The target is a Cache domain-containing protein from a Rhodocyclaceae bacterium.

Target sequence: MSTWKTLAIAATLGLSALSATAGQMQPQKDAQGFSVYRSAPGKADQLLDRAIEYMQDNSTERAFAAFNNQAGSFHDNDLYVFVVGINDGVMHAYGGAPEAIVGENVLELKDAAGKPIVQAMLETLKREEQGQVDYVWLNRVTNKVEPKTTVVRRVGDYMVGVGYYTLGH

Starting nanobody, numbered sequentially along the chain: QVQLVESGGGLVQPGGSLRLSCAASGFSITKAFMYWVRQAPGKGPEWLSHMDPSGSDTKYTDSVKGRFTISRDNAKNTLYLQMNSLKPDDTAVYYCVARSLLLGGRDYWGQGTQVTVSS

Backbone model:
Amino acid sequence: MSTWKTLAIAATLGLSALSATAGQMQPQKDAQGFSVYRSAPGKADQLLDRAIEYMQDNSTERAFAAFNNQAGSFHDNDLYVFVVGINDGVMHAYGGAPEAIVGENVLELKDAAGKPIVQAMLETLKREEQGQVDYVWLNRVTNKVEPKTTVVRRVGDYMVGVGYYTLGH
Amino acid sequence: QVQLVESGGGLVQPGGSLRLSCAASGFSITKAFMYWVRQAPGKGPEWLSHMDPSGSDTKYTDSVKGRFTISRDNAKNTLYLQMNSLKPDDTAVYYCVARSLLLGGRDYWGQGTQVTVSS
Repeated sequence: MSTWKTLAIAATLGLSALSATAGQMQPQKDAQGFSVYRSAPGKADQLLDRAIEYMQDNSTERAFAAFNNQAGSFHDNDLYVFVVGINDGVMHAYGGAPEAIVGENVLELKDAAGKPIVQAMLETLKREEQGQVDYVWLNRVTNKVEPKTTVVRRVGDYMVGVGYYTLGH
Repeated sequence: QVQLVESGGGLVQPGGSLRLSCAASGFSITKAFMYWVRQAPGKGPEWLSHMDPSGSDTKYTDSVKGRFTISRDNAKNTLYLQMNSLKPDDTAVYYCVARSLLLGGRDYWGQGTQVTVSS
């Protein structure tokens, strides 16, 4: 047990860690050089609110095109908007990687742990206008399958969601 | 049937170059996240580089950034890794990996190709 010597080094690193954790706006990297940045939950909520407002002010066609634009204002590092049709189970927008999943029926989609994530999201919306689901999902920024929390809301015939990764929060 | 077949490995001197190929069948590489992973003797796998389904969002680890370039040819359904300025520490088996969002991030692995960097 060398915890006090490690704590003395950690106290020095603690001051550096306070600077690193409190003042760092740049993504951190793992030992292989991949990012470990994960957006705060409040940023996900803000993006979801903005996406809902956009859907209320625009046609669904225009909104889905905006959400699918990975260079646009609805994509921010590990944050993006997705939209699933409540009645058809089809992914209409997925800002993380539209080419991989838009147009597919995702009702039976399971995460790597076997959770039926879309069904769980739809279940939360049966009695409420907003729900929250925890699952595991590929984080494109970190290149890892990570725990994710996603907030979903009903907008007409659509479920609109934004998730944030919870590892390291 | 999903299949990934790597090729282009071999013996090369330090400072040399190789281009690895990964021929995919049973799916379109434009529908998956595509990865290069290597495993050196006695070490765990190292995830080196990836390309998203659009083909325009690419990432690299620091150990290979600037030396290795991931690319693809959609018409040939083939992923590439151009490896320049090779070092002895780059000696490993190199694998192509595809990750499918529709299966919750399930990985499909090739059998690997050996790269040896030695005088």

All structures and shifts in binding described here are computed predictions, and none has been checked by experiment.

The first mutant carries D57Y in CDR2, where the nanobody's aspartate forms a salt bridge with target R140. The result is a predicted loss, so the starting design remains the parent sequence. Y57 finds no steady partner on the target. A neutral ring probably cannot make up for the lost attraction between opposite charges.

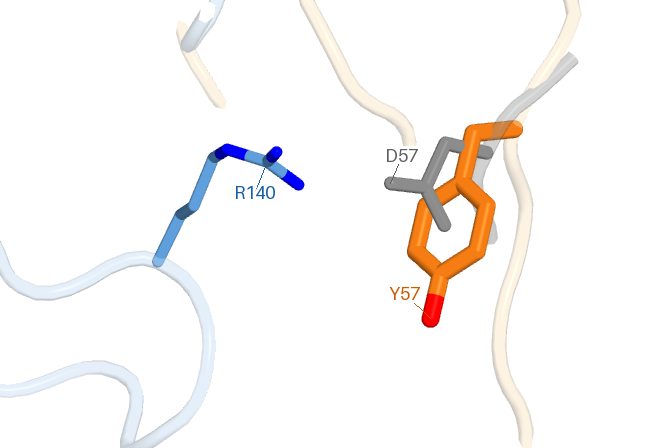
D57Y beside target R140, with the old side chain in gray, the new one in orange and the target in blue. Dashes in these pictures mark polar contacts in a single prediction; a bond that most other predictions lack is treated as absent in the text.

In CDR1, K31I replaces a lysine that donates a hydrogen bond to the backbone of target E99. Predicted affinity is far lower, and the model cannot place the mutant reliably on the target. Isoleucine is short, branched and has no side-chain donor, which suggests that this position needs a long side chain with a polar tip.

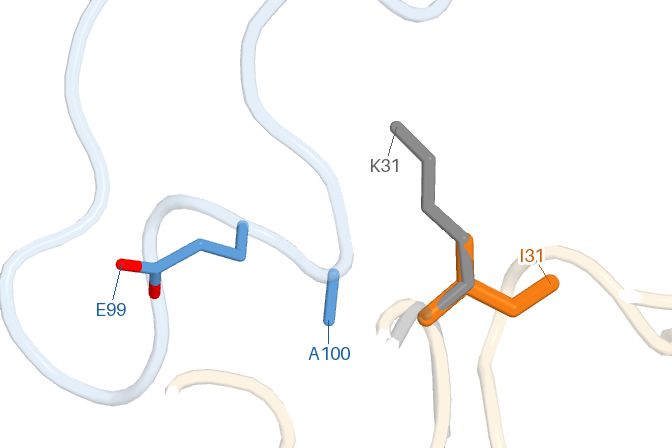
K31I laid onto the parent's pose, near target E99 and A100.

L102T alters a CDR3 leucine that rests against target I101 and E104. This change is predicted to diminish binding sharply. No dependable bound structure emerges, but a smaller, more polar threonine would plausibly cover the nonpolar side chain of target I101 less well.

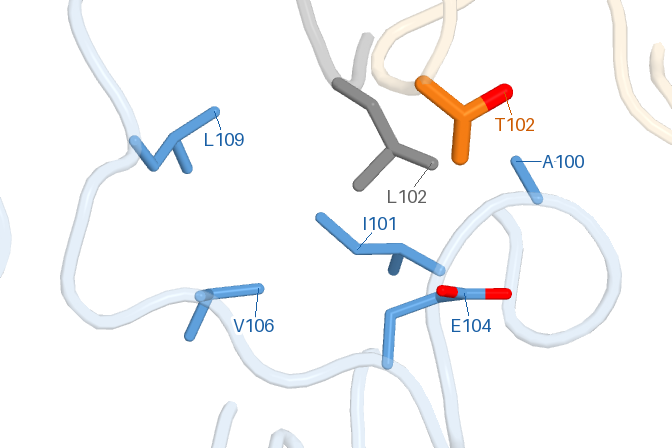
L102T overlaid on the parent's pose, with target A100, I101, E104, V106 and L109.

The next mutant combines R99W and G104W in CDR3. Binder R99 lies against target L138, while G104 only grazes target K110, D111 and A112. The predicted effect is strongly negative, and the binding geometry becomes uncertain. Two bulky indole rings may be more than the loop can accommodate, though their effects cannot be separated here.

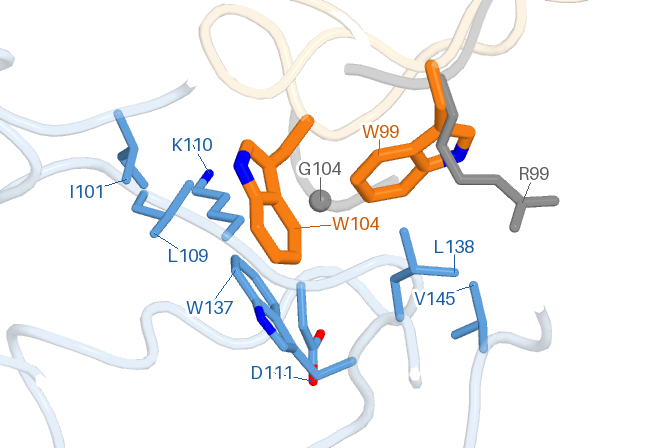
R99W and G104W laid onto the parent's pose, among target residues including K110, D111, W137 and L138.

S28T and R99G together alter a CDR1 serine with no steady target contact and the arginine that meets target L138. By the model, this mutant is much less likely to bind, and it has no well-defined placement. Glycine removes the side chain at position 99 and may loosen CDR3, but a contribution from S28T cannot be excluded.

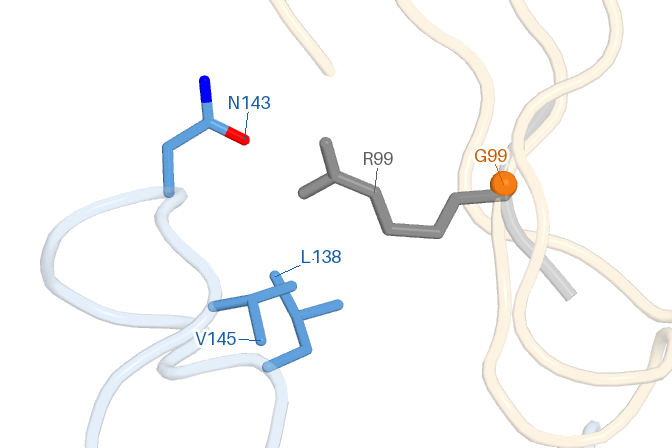
R99G overlaid on the parent's pose, with target L138, N143 and V145.

L102I exchanges the leucine against target I101 and E104 for its isomer. Predicted affinity is lower. The isoleucine touches the same target residues, so the contacts alone do not explain the drop. Branching closer to the backbone may fit the surface or the loop's conformation less well.

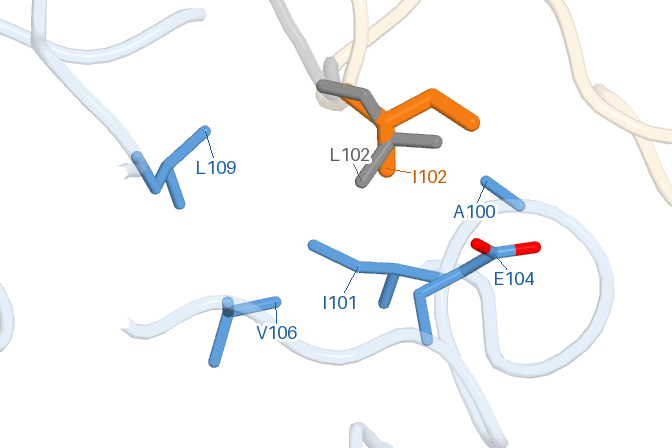
L102I with target A100, I101, E104, V106 and L109.

K31R puts arginine in place of the lysine that hydrogen bonds to the backbone of target E99. The change is predicted to boost binding, and it enters the parent sequence. The nanobody shifts its pose, and R31 hydrogen bonds to the backbones of target E99 and V102, lies against A100 and E104, and forms a salt bridge with E104. Arginine keeps the positive charge and spreads its donors over a broad, flat group, which likely suits this cluster of oxygen atoms.

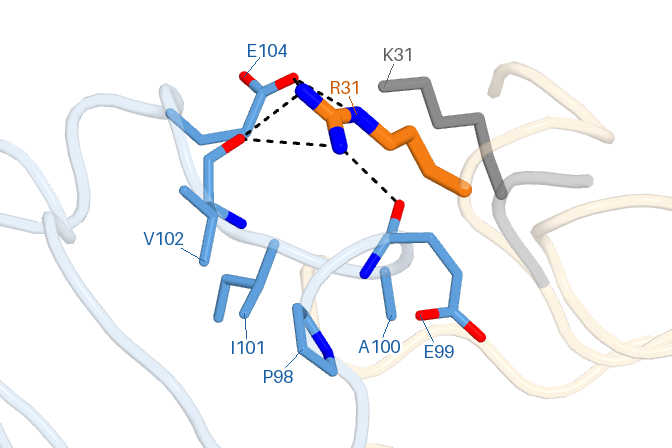
K31R beside target P98, E99, A100, I101, V102 and E104.

D52E lengthens a CDR2 aspartate that has no stable contact with the target. The predicted effect is positive, so the parent sequence now holds both R31 and E52. The pose adjusts, and E52 makes a salt bridge with target R140. The extra methylene group probably brings the same negative charge within reach of that arginine.

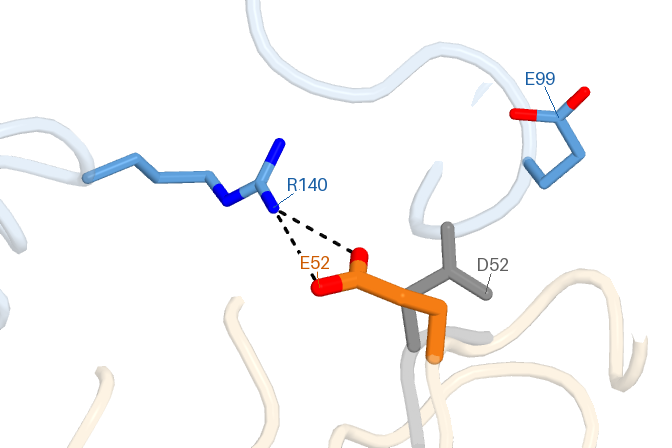
D52E with target E99 and R140.

R99L and L102F come as a pair. In the current parent, R99 touches target L138 and also hydrogen bonds to N143, while L102 sits against target I101 and E104. The outcome is a large predicted loss, with no trustworthy model of the complex. Leucine cannot make the side-chain hydrogen bond, and phenylalanine may be too bulky for position 102, but this mutant alone cannot divide the blame.

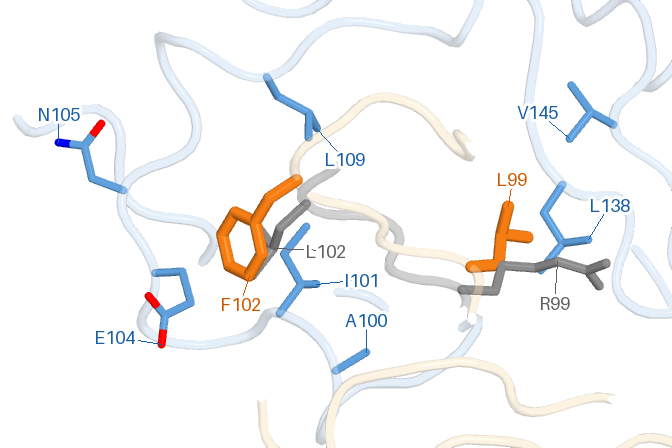
R99L and L102F among target residues including I101, E104, L138 and V145.

F33K replaces a CDR1 phenylalanine whose ring lies against target R140. This mutant is less likely to bind, by the model. K33 makes no steady contact, and as the pose moves, binder R99 loses its hydrogen bond to target N143 and binder L101 parts from target A100. An aromatic face can pair favorably with arginine, whereas a positively charged lysine is probably repelled.

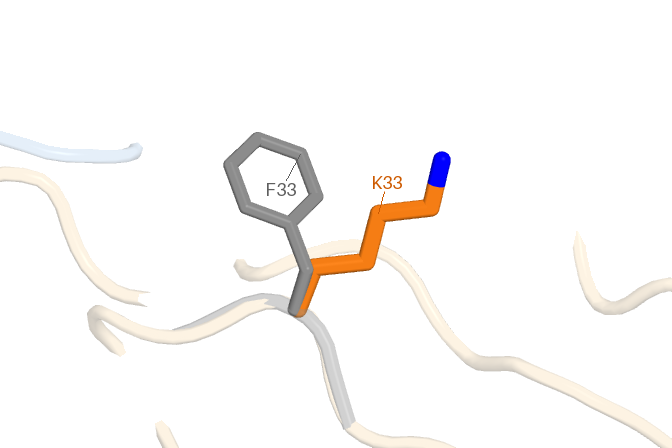
F33K with the parent laid onto the mutant's pose and no target residue close enough to draw.

G104R adds a long, charged side chain where the binder's glycine brushes target K110, D111 and A112. Predicted affinity falls steeply, and the model settles on no reliable arrangement. Although target D111 offers an opposite charge nearby, there may be too little room, or the loop may need backbone angles that glycine adopts most easily.

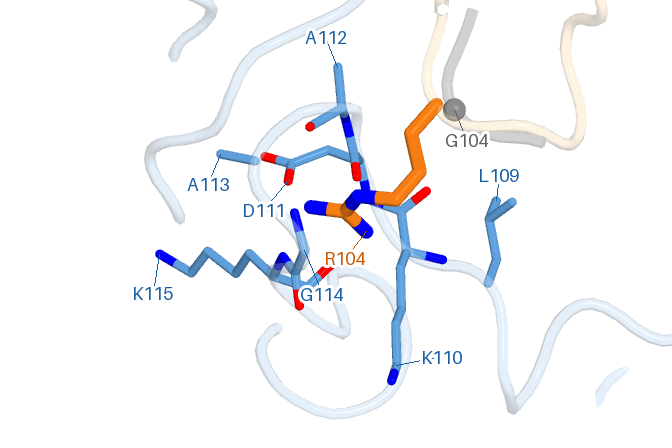
G104R laid onto the parent's pose, along target residues L109 to K115.

G105R makes the same change at the neighboring glycine, which has only glancing contact with target V145. The predicted loss is large, and the mutant's position on the target is unresolved. So light a contact does not account for the result. A plausible inference is that this glycine helps shape CDR3 so that other residues can reach the target.

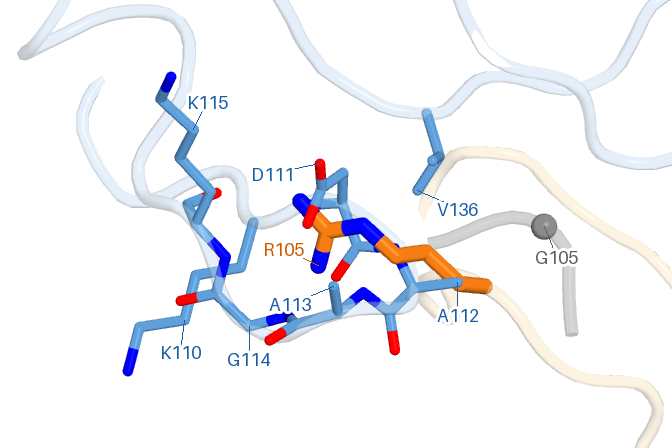
G105R overlaid on the parent's pose, with target K110 to K115 and V136.

R99L, now on its own, replaces the arginine that touches target L138 and hydrogen bonds to N143. It is predicted to diminish binding. In a shifted pose, L99 still meets target L138 but has no hydrogen bond, suggesting that nonpolar contact supplies only part of what arginine offers. The decline is milder than when L102F accompanies it, which implies that the phenylalanine adds a cost in that pair.

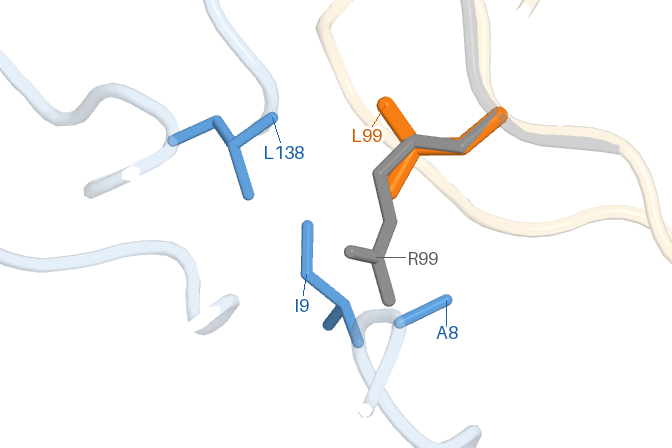
R99L with target A8, I9 and L138, the parent laid onto the mutant's pose.

R31K restores the original lysine, this time alongside E52. The arginine it replaces bonds to the backbones of target E99 and V102, touches A100 and E104, and pairs with the charge of E104. The predicted effect is negative, so R31 stays. The pose moves, yet lysine makes all the same contacts, leaving the difference unexplained by the partners involved. Arginine may simply engage them with better geometry.

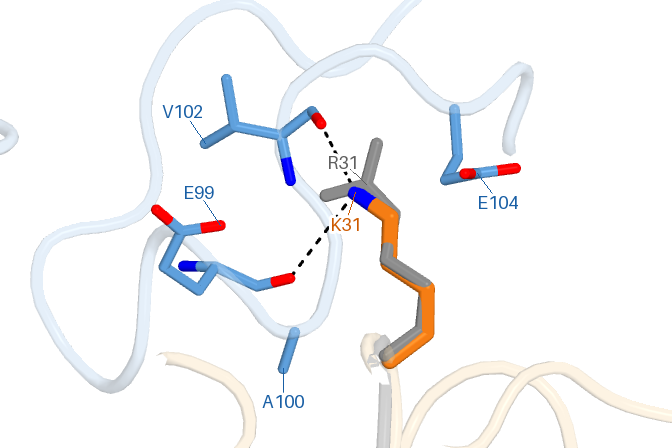
R31K with target E99, A100, V102 and E104, the parent laid onto the mutant's pose.

L102V shortens the leucine that covers target I101 and E104. By the model, the mutant is far less likely to bind. V102 keeps its contact with target E104 but loses I101. As the nanobody repositions, its F33 meets target A97 and its Y35 meets target N143, while its S54 leaves target E99. The added contacts apparently do not compensate, and valine is probably too short to do leucine's job.

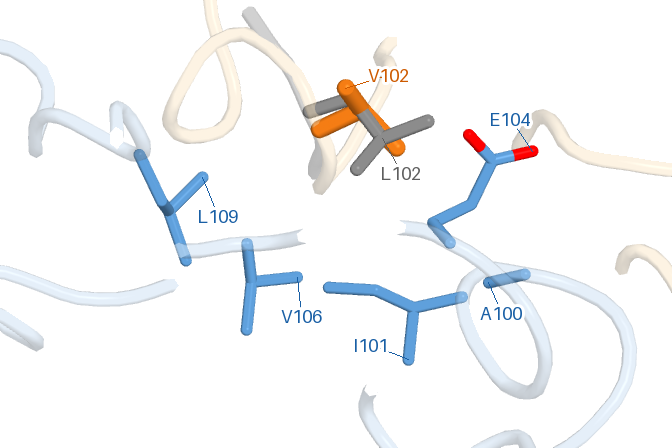
L102V with target A100, I101, E104, V106 and L109.

Another mutant joins F33W with D107L. Binder F33 rests on target R140, and D107 in CDR3 has no steady target contact. The result is a predicted gain, and both changes pass into the parent sequence. W33 keeps the contact with target R140 and extends to A97 and A100, binder Y35 now touches target A22, and L107 remains without a steady partner. The larger ring plausibly fills the space better, but neither change is tested alone, and D107L could act indirectly through the loop.

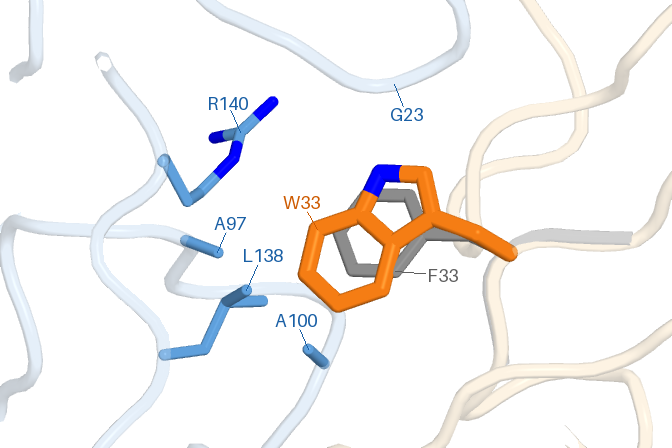
F33W with target G23, A97, A100, L138 and R140, the parent laid onto the mutant's pose.

L102N and G104N introduce two asparagines into CDR3. Binder L102 lies against target I101 and E104, and G104 skims target K110, D111, A112 and V145. Predicted affinity is much lower, no convincing bound pose is found, and the parent sequence is kept. Either a polar amide beside target I101 or an added side chain at binder position 104 could be responsible, and both may contribute.

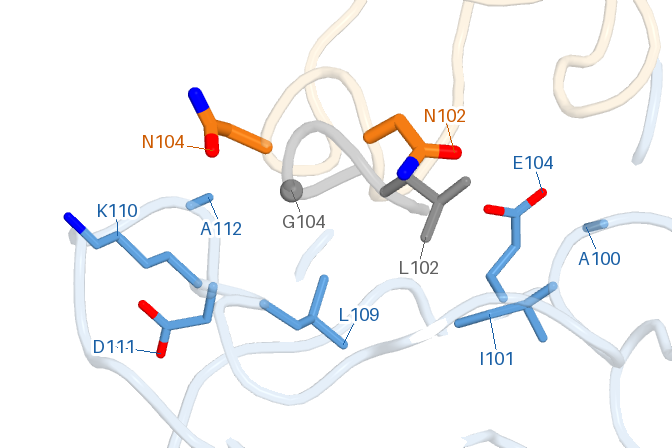
L102N and G104N laid onto the parent's pose, near target residues including I101, E104, K110 and D111.

The best design overall carries K31R, F33W, D52E and D107L. Its predicted affinity is far higher than that of the starting nanobody, and its interface is modelled with confidence.

Final sequence: QVQLVESGGGLVQPGGSLRLSCAASGFSITRAWMYWVRQAPGKGPEWLSHMEPSGSDTKYTDSVKGRFTISRDNAKNTLYLQMNSLKPDDTAVYYCVARSLLLGGRLYWGQGTQVTVSS

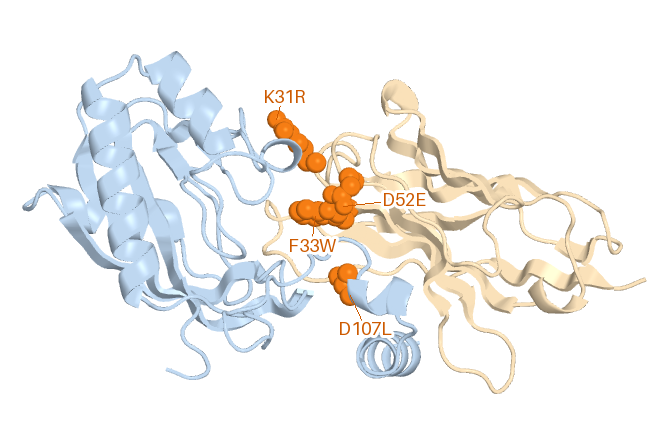
The whole final complex, with the target in pale blue, the nanobody in pale orange and the side chains changed by K31R, F33W, D52E and D107L as orange spheres.

The predictions favor a binder that engages both the target's stretch from A97 to E104 and its surface around L138 and R140. At binder position 31 they prefer arginine, whose long, positive side chain reaches the backbones of target E99 and V102 and the charge of E104. Target R140 is best served by acidic and aromatic neighbors: glutamate at binder position 52 and a ring at 33, with tryptophan favored in the company of L107. Aspartate at 57, a partner of that arginine in the starting design, is also preferred to tyrosine.

In CDR3, the model favors leucine at 102 against target I101 and E104, and arginine at 99 against target L138, although its hydrogen bond to N143 is absent from the final model. Binder L101 sits among target Y94, A100, I101, W137 and L138, a setting that should suit a hydrophobic side chain, but no mutant tests it. Also untested are binder P53 and S54 beside target E99, and binder Y35, W47 and H50, which meet the target around S19, A22 and G23.

The changes to avoid, by these predictions, are a short nonpolar residue at binder position 31, a positive charge at 33, removal of the arginine at 99, and polar, shorter or differently branched replacements for L102. Binder G104 and G105 are best left as glycines: they make little contact themselves, yet every mutant that gives either one a side chain shows a large predicted loss.